Scientist: The target is a bacterial DUF4240 domain-containing protein.

Target sequence: MKPKKMLDDNLFWEVINKIDWTKQDDEDRMNLAIEFLSKKKVSEIKQFQENLSYKLYQLDTKEHAKNIGEESFKNEETHFSVDYFLYVRCCVIANGKEVFENTLNNSKQMPKDLDFEPLIYLAEQAYEKRMNKELEYDTGCDYETYSNIKGWE

Starting binder sequence: SQELVDSLEEQLEPLKQGLRSGTIPRNEAVSRAFALGAATVAAIEAEGKAKGESPEEVEALKDEAYLAVNKVTIPPRLLLDN

Predicted starting complex, target first:
């Protein structure tokens, strides 16, 4: 898979850095990031989603899946939650550029028994806030678990 | 050895406290935590080879080191602990 045009990486991480970890619920944690992205061009909201999808795709590997704690991938015969793994990968990205880069290059750095589902909705929520309708955008790179075929060989 | 992991945890504690109090910028704490972890993992590997430890023993110690680093680099631990 190849990504479509992605948001400038510095701006991508600027959006991510608006996530407020001092808040106790997910809506409050995400509010500033959603607001910040909602003020960008519609094309930039879509390009944020594309960049996020590509980063999630890069983390979609068997070796990363083996290092997420109790729910780690074991083998094809054991249950493995594809949605949970997606949300663990979201957690990696939500915690910033350095965490993402170090974890991408060392699967042992994956968070253990931690996830952050709210990240996957960020562009949709920013778009809806700006345009008062649902985002309809198909990414070139698919973020769903197992989409990175090479990472699961 | 467990001593290497214990030393790592001691060195990471000021970074945790600085993050909690806001006296250390997050990216500085994350960078220092990764550096401390990498040095500790290298020391665990070197010690294990020198002492003839099994791969399983070495990997268990490395996993403990990675978990200790995670507690600094992945602040959503507060999401689970609170």
């Amino acid at each position: 898979m190849k990504p479509k045009k992605m948001l400038d990486d510095n701006l991508f991480w600027e959006v991510i850095n608006k996530i407020d970890w001092t808040k106790q619920d997910d809506e409050d944690r995400m509010n500033l990031a959603i607001e910040f992205l909602s003020k960008k061009k519609v094309s930039e909201i879509k390009q944020f989603q594309e960049n996020l999808s590509y980063k999630l795709y890069q983390l979609d590997t068997k070796e990363h899946a083996k290092n997420i704690g109790e729910e780690s991938f074991k083998n094809e015969e054991t249950h493995f939650s594809v949605d949970y793994f997606l949300y663990v990968r979201c957690c990696v990205i939500a915690n910033g550029k350095e965490v993402f880069e170090n974890t991408l290059n060392n699967s042992k750095q994956m968070p253990k028994d931690l996830d952050f589902e709210p990240l996957i909705y960020l562009a949709e929520q920013a778009y809806e806030k700006r345009m008062n309708k649902e985002l309809e955008y198909d990414t070139g790179c698919d973020y769903e678990t197992y989409s990175n075929i090479k990472g699961w060989e | 050895s467990q001593e290497l992991v214990d030393s790592l945890e001691e060195q990471l504690e000021p970074l945790k406290q600085g993050l909690r109090s806001g006296t250390i910028p997050r990216n500085e704490a994350v960078s220092r935590a990764f550096a401390l972890g990498a040095a500790t993992v290298a020391a665990i590997e070197a010690e294990g080879k020198a002492k003839g430890e099994s791969p399983e023993e070495v990997e268990a110690l490395k996993d403990e080191a990675y978990l200790a680093v995670n507690k600094v680099t992945i602040p959503p631990r507060l999401l689970l602990d609170n």

Colleague: All structures and binding outcomes here are computed, not measured.

Scientist: What happens with V30W and T73V together? Binder Val30, in helix 2, rests against target Glu98, while Thr73, in helix 3, grazes target Asn95 and Val99.

Colleague: Predicted affinity decreases, so the starting sequence remains the working design. The variant cannot be placed reliably on the target, and neither substitution can be blamed alone.

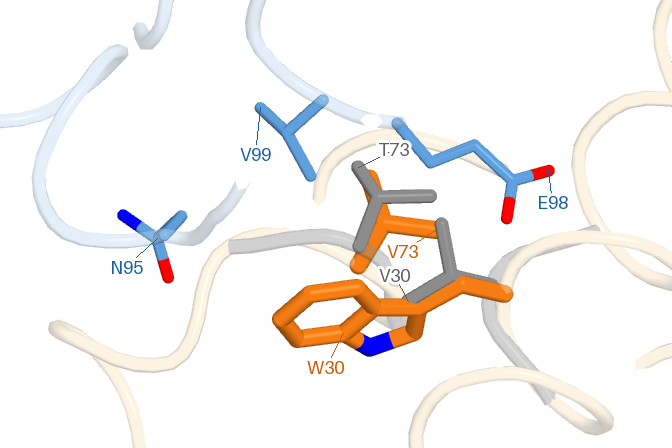
V30W and T73V near target Asn95, Glu98 and Val99, with old side chains gray, new ones orange and target residues blue. These views use one predicted model apiece and draw its polar contacts as dashes; the discussion ignores those that don't recur across predictions.

Scientist: And L80R? Binder Leu80, in helix 4, has no consistent target contact.

Colleague: Predicted affinity is about the same, and the substitution is not kept. Arg80 reaches target Tyr84, but that contact apparently adds little.

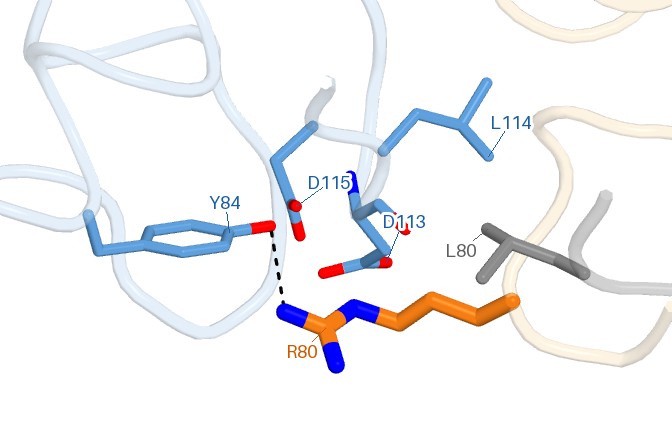
L80R with target Tyr84, Asp113, Leu114 and Asp115.

Scientist: What about T73L, at the threonine that brushes target Asn95 and Val99?

Colleague: That design is a poorer predicted binder, so Thr73 stays. Its binding arrangement is uncertain; perhaps the threonine hydroxyl matters, since both leucine and valine lack it.

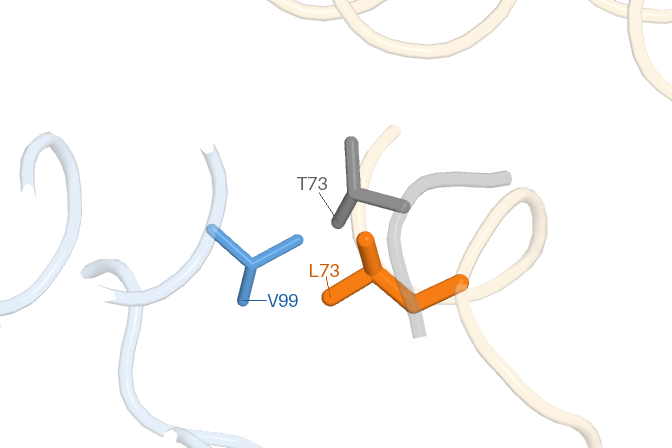
T73L laid onto the earlier design's pose, beside target Val99.

Scientist: Binder Tyr66, in helix 3, lies against target Lys108 and Gln109. What does Y66D do?

Colleague: It is predicted to be harmful and is dropped. No dependable pose emerges, possibly because a short, charged aspartate cannot replace the ring's broad packing surface.

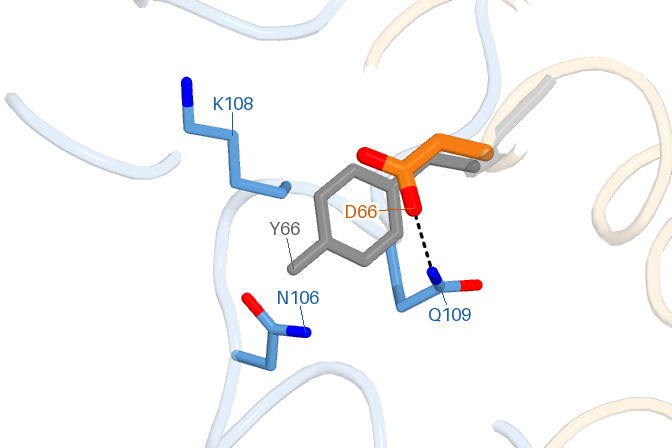
Y66D with target Asn106, Lys108 and Gln109.

Scientist: How about S31N with L67E? Ser31, in helix 2, skims target Glu98, and Leu67, in helix 3, leans on target Lys112.

Colleague: The pair is predicted to be harmless, but is not adopted. Asn31 settles against target Glu98, while Glu67 has no lasting partner. The effects may be small or may cancel.

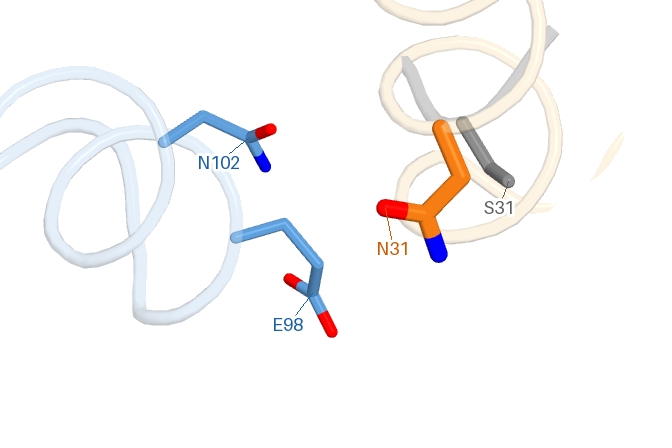
S31N with target Glu98 and Asn102.

Scientist: Binder Asp63, in helix 3, forms a salt bridge with target Lys108. What follows from D63Q?

Colleague: Predicted affinity holds level, and Asp63 stays. Gln63 only brushes target Asn67, Lys108 and Lys112, suggesting that this salt bridge is dispensable.

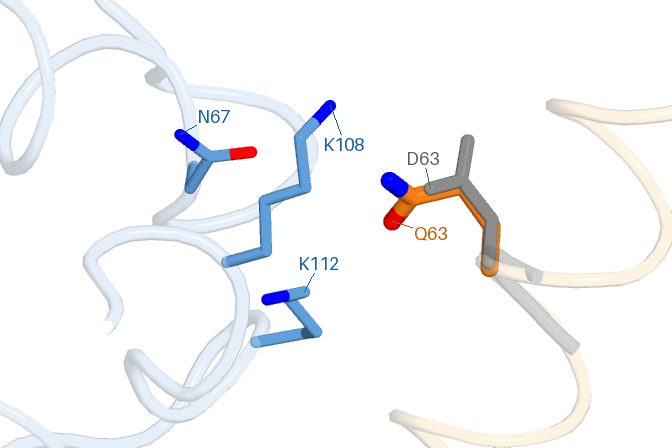
D63Q with target Asn67, Lys108 and Lys112.

Scientist: What about R26F with F34M, both in helix 2? Arg26 hydrogen-bonds to the backbone of target Asn95, and Phe34 sits against target Glu98, Val99, Asn102 and Gln109.

Colleague: This design is expected to be a weaker binder and is discarded. Its position on the target is unclear. Losing either the arginine's hydrogen bond or the ring at position 34 could be responsible.

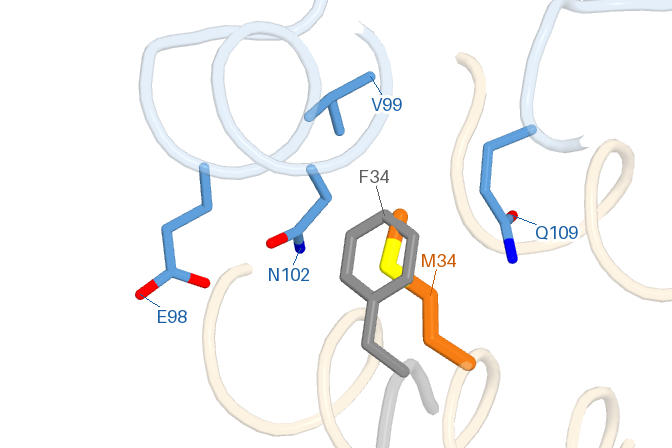
F34M with target Glu98, Val99, Asn102 and Gln109.

Scientist: And L80K, at the helix 4 leucine without a regular partner?

Colleague: It is a comparable predicted binder, also set aside. Lys80 finds no partner either, and binder Pro75 loses contact with target Asn95 at no apparent cost.

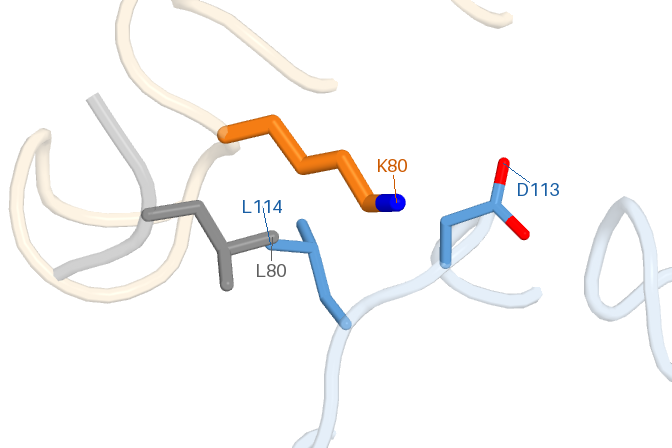
L80K with target Asp113 and Leu114.

Scientist: What does S31Y do, where the serine just reaches target Glu98?

Colleague: Predicted affinity hardly moves, so Ser31 remains. Tyr31 makes no persistent target contact, and binder Val30 comes away from target Glu98, which suggests that this packing contributes little.

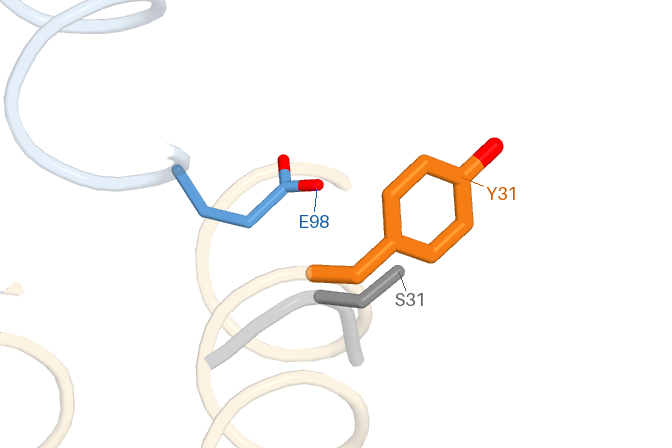
S31Y with target Glu98.

Scientist: Binder Leu79, in helix 4, does not consistently meet the target. How does L79F fare?

Colleague: It is predicted to be harmless and is not carried forward. Phe79 also lacks a stable partner. Elsewhere, binder Ser31 gains a hydrogen bond to target Glu98, while binder Ile74 and Pro75 lose their packing against target Leu114 and Asn95, respectively.

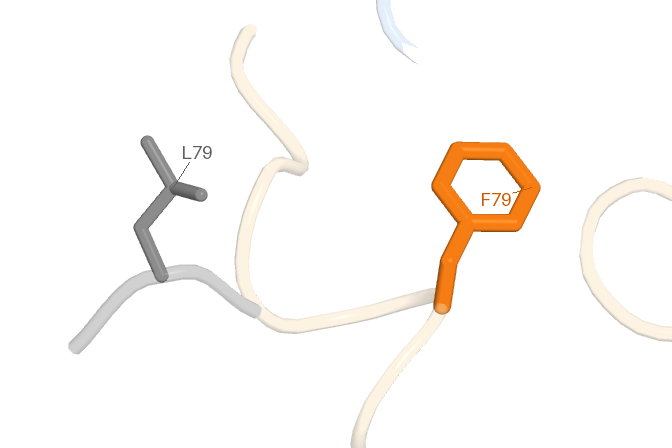
L79F with the old binder laid onto the new pose and no target residue close enough to draw.

Scientist: And P75N? Binder Pro75, in helix 4, rests against target Trp21 and Asn95.

Colleague: Predicted affinity increases, and this becomes the working design. Asn75 keeps the Trp21 contact and hydrogen-bonds through its backbone to target Asn95, although binder Ile74 leaves target Leu114. Unlike proline, asparagine has a backbone NH and more freedom to adjust, either of which may allow the new bond.

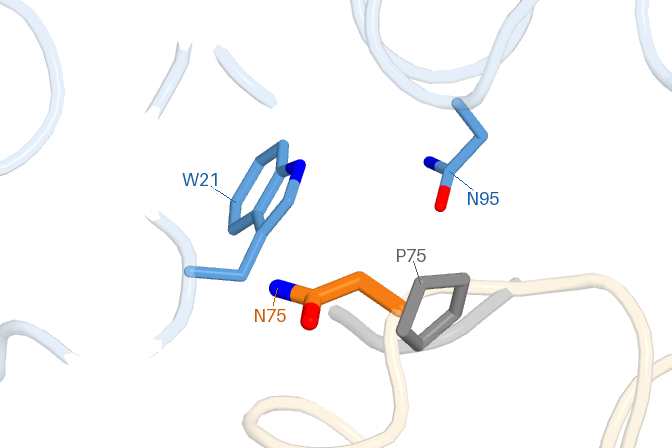
P75N with target Trp21 and Asn95.

Scientist: Binder Arg77, in helix 4, hydrogen-bonds to the backbone of target Trp21 and lies near target Arg29. What happens with R77Y?

Colleague: The result is a better predicted binder, so Tyr77 joins the working design. It hydrogen-bonds to the backbone of target Lys112 and lies against that residue and target Leu114. Binder Asn75 also gains a hydrogen bond to target Asn95, and binder Pro76 meets Leu114. The gain probably reflects both these contacts and relief of repulsion between the two arginines.

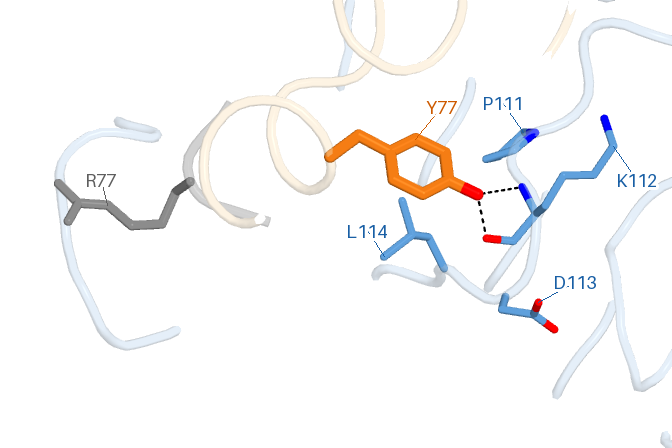
R77Y with target Pro111, Lys112, Asp113 and Leu114, the old binder laid onto the new pose.

Scientist: What about D63P? In the working design, Asp63 now only grazes target Lys108.

Colleague: Predicted affinity decreases, and Asp63 is retained. Pro63 has no lasting target contact, and binder Tyr66 loses a hydrogen bond to target Asn106. Since glutamine was tolerated here, the likely cause is proline distorting helix 3.

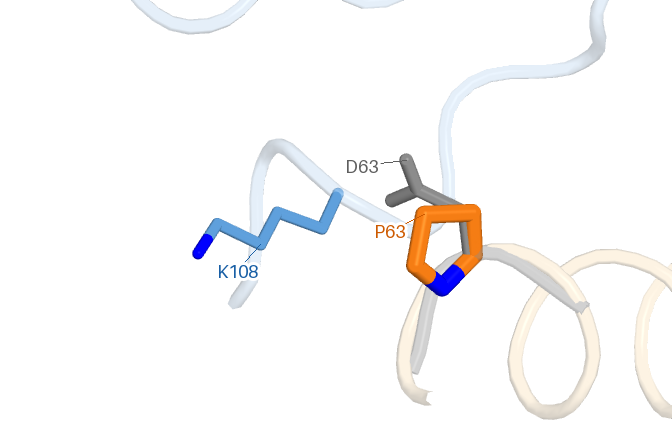
D63P with target Lys108.

Scientist: Binder Glu9, in helix 1, has no regular partner on the target. What does E9K do?

Colleague: It is predicted to be helpful and is kept. Lys9 has no regular partner either, so the contacts do not explain the benefit of this charge reversal.

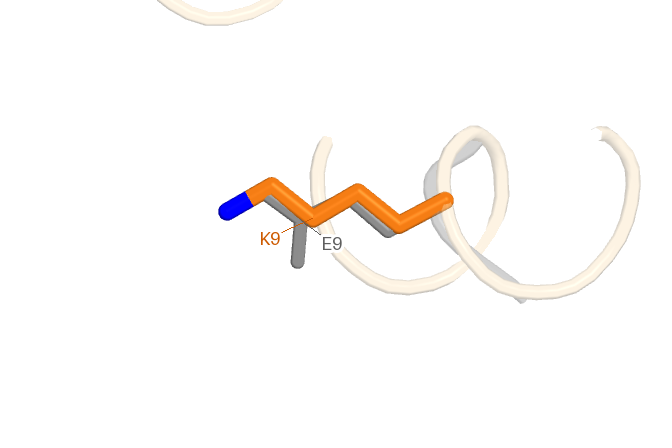
E9K, with no target residue near enough to draw.

Scientist: How about R26Q with D63K? Arg26 bonds to the backbone of target Asn95, and Asp63 again forms its salt bridge with target Lys108.

Colleague: Together they give a poorer predicted binder, and neither is kept. Gln26 merely skims target Asn95, while Lys63 holds no target contact and might be repelled by Lys108. Binder Leu79 also loses its contact with target Trp21. The two substitutions' effects cannot be separated.

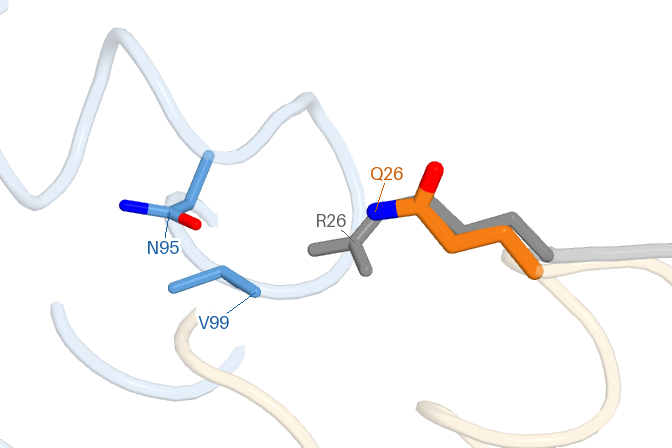
R26Q with target Asn95 and Val99.

Scientist: And F34Y? Phe34 currently lies against target Val99, Asn102 and Gln109.

Colleague: Predicted affinity is essentially unchanged, so Phe34 stays. Tyr34 touches the same residues, suggesting that the ring does the work and the hydroxyl adds little.

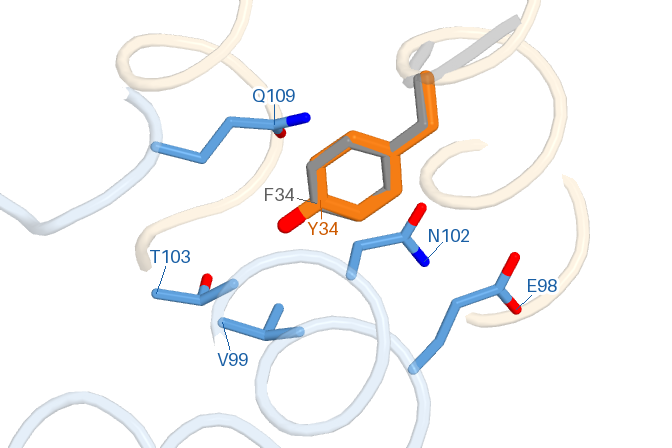
F34Y with target Glu98, Val99, Asn102, Thr103 and Gln109.

Scientist: What follows from R26Y, at the arginine bonded to the backbone of target Asn95?

Colleague: The design is expected to be a weaker binder, and Arg26 remains. Tyr26 still hydrogen-bonds to that backbone, so the bond alone does not explain the preference. Arginine's charge or flexible reach may matter.

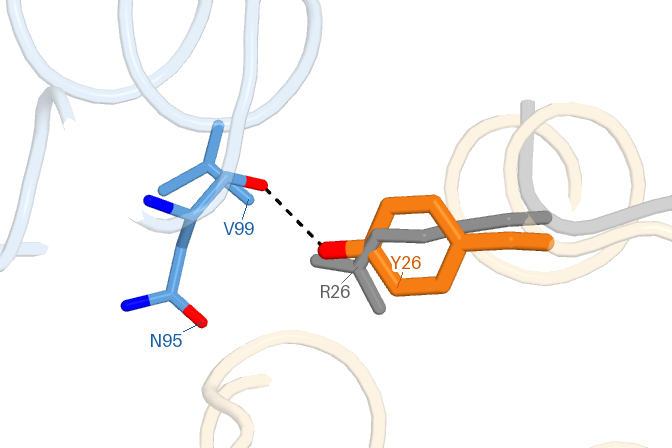
R26Y with target Asn95 and Val99.

Scientist: What about E56A with P76L? Glu56, in helix 3, has no persistent target contact, while Pro76, in helix 4, sits against target Trp21 and Leu114.

Colleague: Predicted affinity increases, and both enter the working design. Ala56 still has no partner, and Leu76 keeps the proline's partners. Binder Tyr77 gains packing against target Lys112, while binder Leu79 leaves target Trp21. Leucine may fill this hydrophobic patch better, but neither substitution can be credited alone.

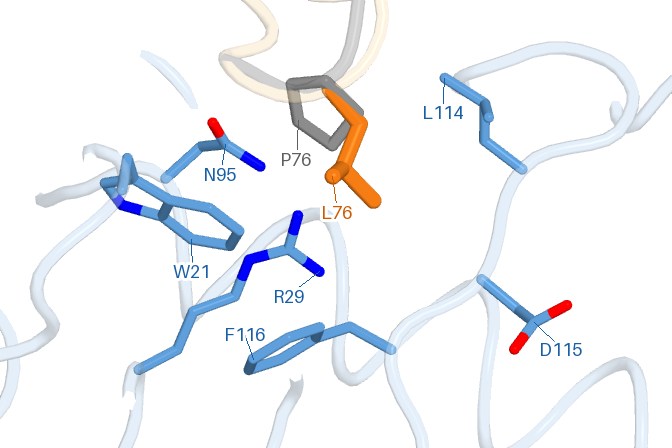
P76L with target Trp21, Arg29, Asn95, Leu114, Asp115 and Phe116.

Scientist: Which design is best overall?

Colleague: The one carrying E9K, E56A, P75N, P76L and R77Y. It is a far better predicted binder than the start, with a confidently modelled interface.

Final binder sequence: SQELVDSLKEQLEPLKQGLRSGTIPRNEAVSRAFALGAATVAAIEAEGKAKGESPAEVEALKDEAYLAVNKVTINLYLLLDN

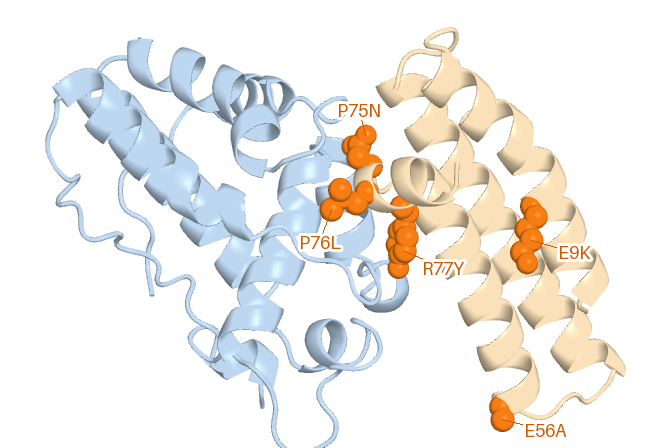
The whole final complex, with the target pale blue, the binder pale orange and side chains that differ from the start as orange spheres.

Scientist: What does this target want from a binder?

Colleague: In helix 4, the predictions favor asparagine at position 75 for hydrogen bonds to target Asn95, a nonpolar residue at 76 against target Trp21 and Leu114, and tyrosine at 77 against target Lys112 and Leu114. In helix 2, they favor arginine at 26 beside the Asn95 backbone and an aromatic ring at 34 against target Val99, Asn102 and Gln109.

In helix 3, binder Tyr66 covers target Asn106, Lys108 and Gln109, and binder Asn70 bonds to the Gln109 backbone. Binder Glu59 and Asp63 pair with target Lys108, though glutamine is tolerated at 63. Lysine at binder position 9 is favored for reasons that remain unclear, while the substitutions at 31, 79 and 80 make little predicted difference.

The predictions argue against proline at binder position 63, aspartate at 66, leucine at 73 and replacing Arg26. A positive charge near target Arg29 is probably also best avoided.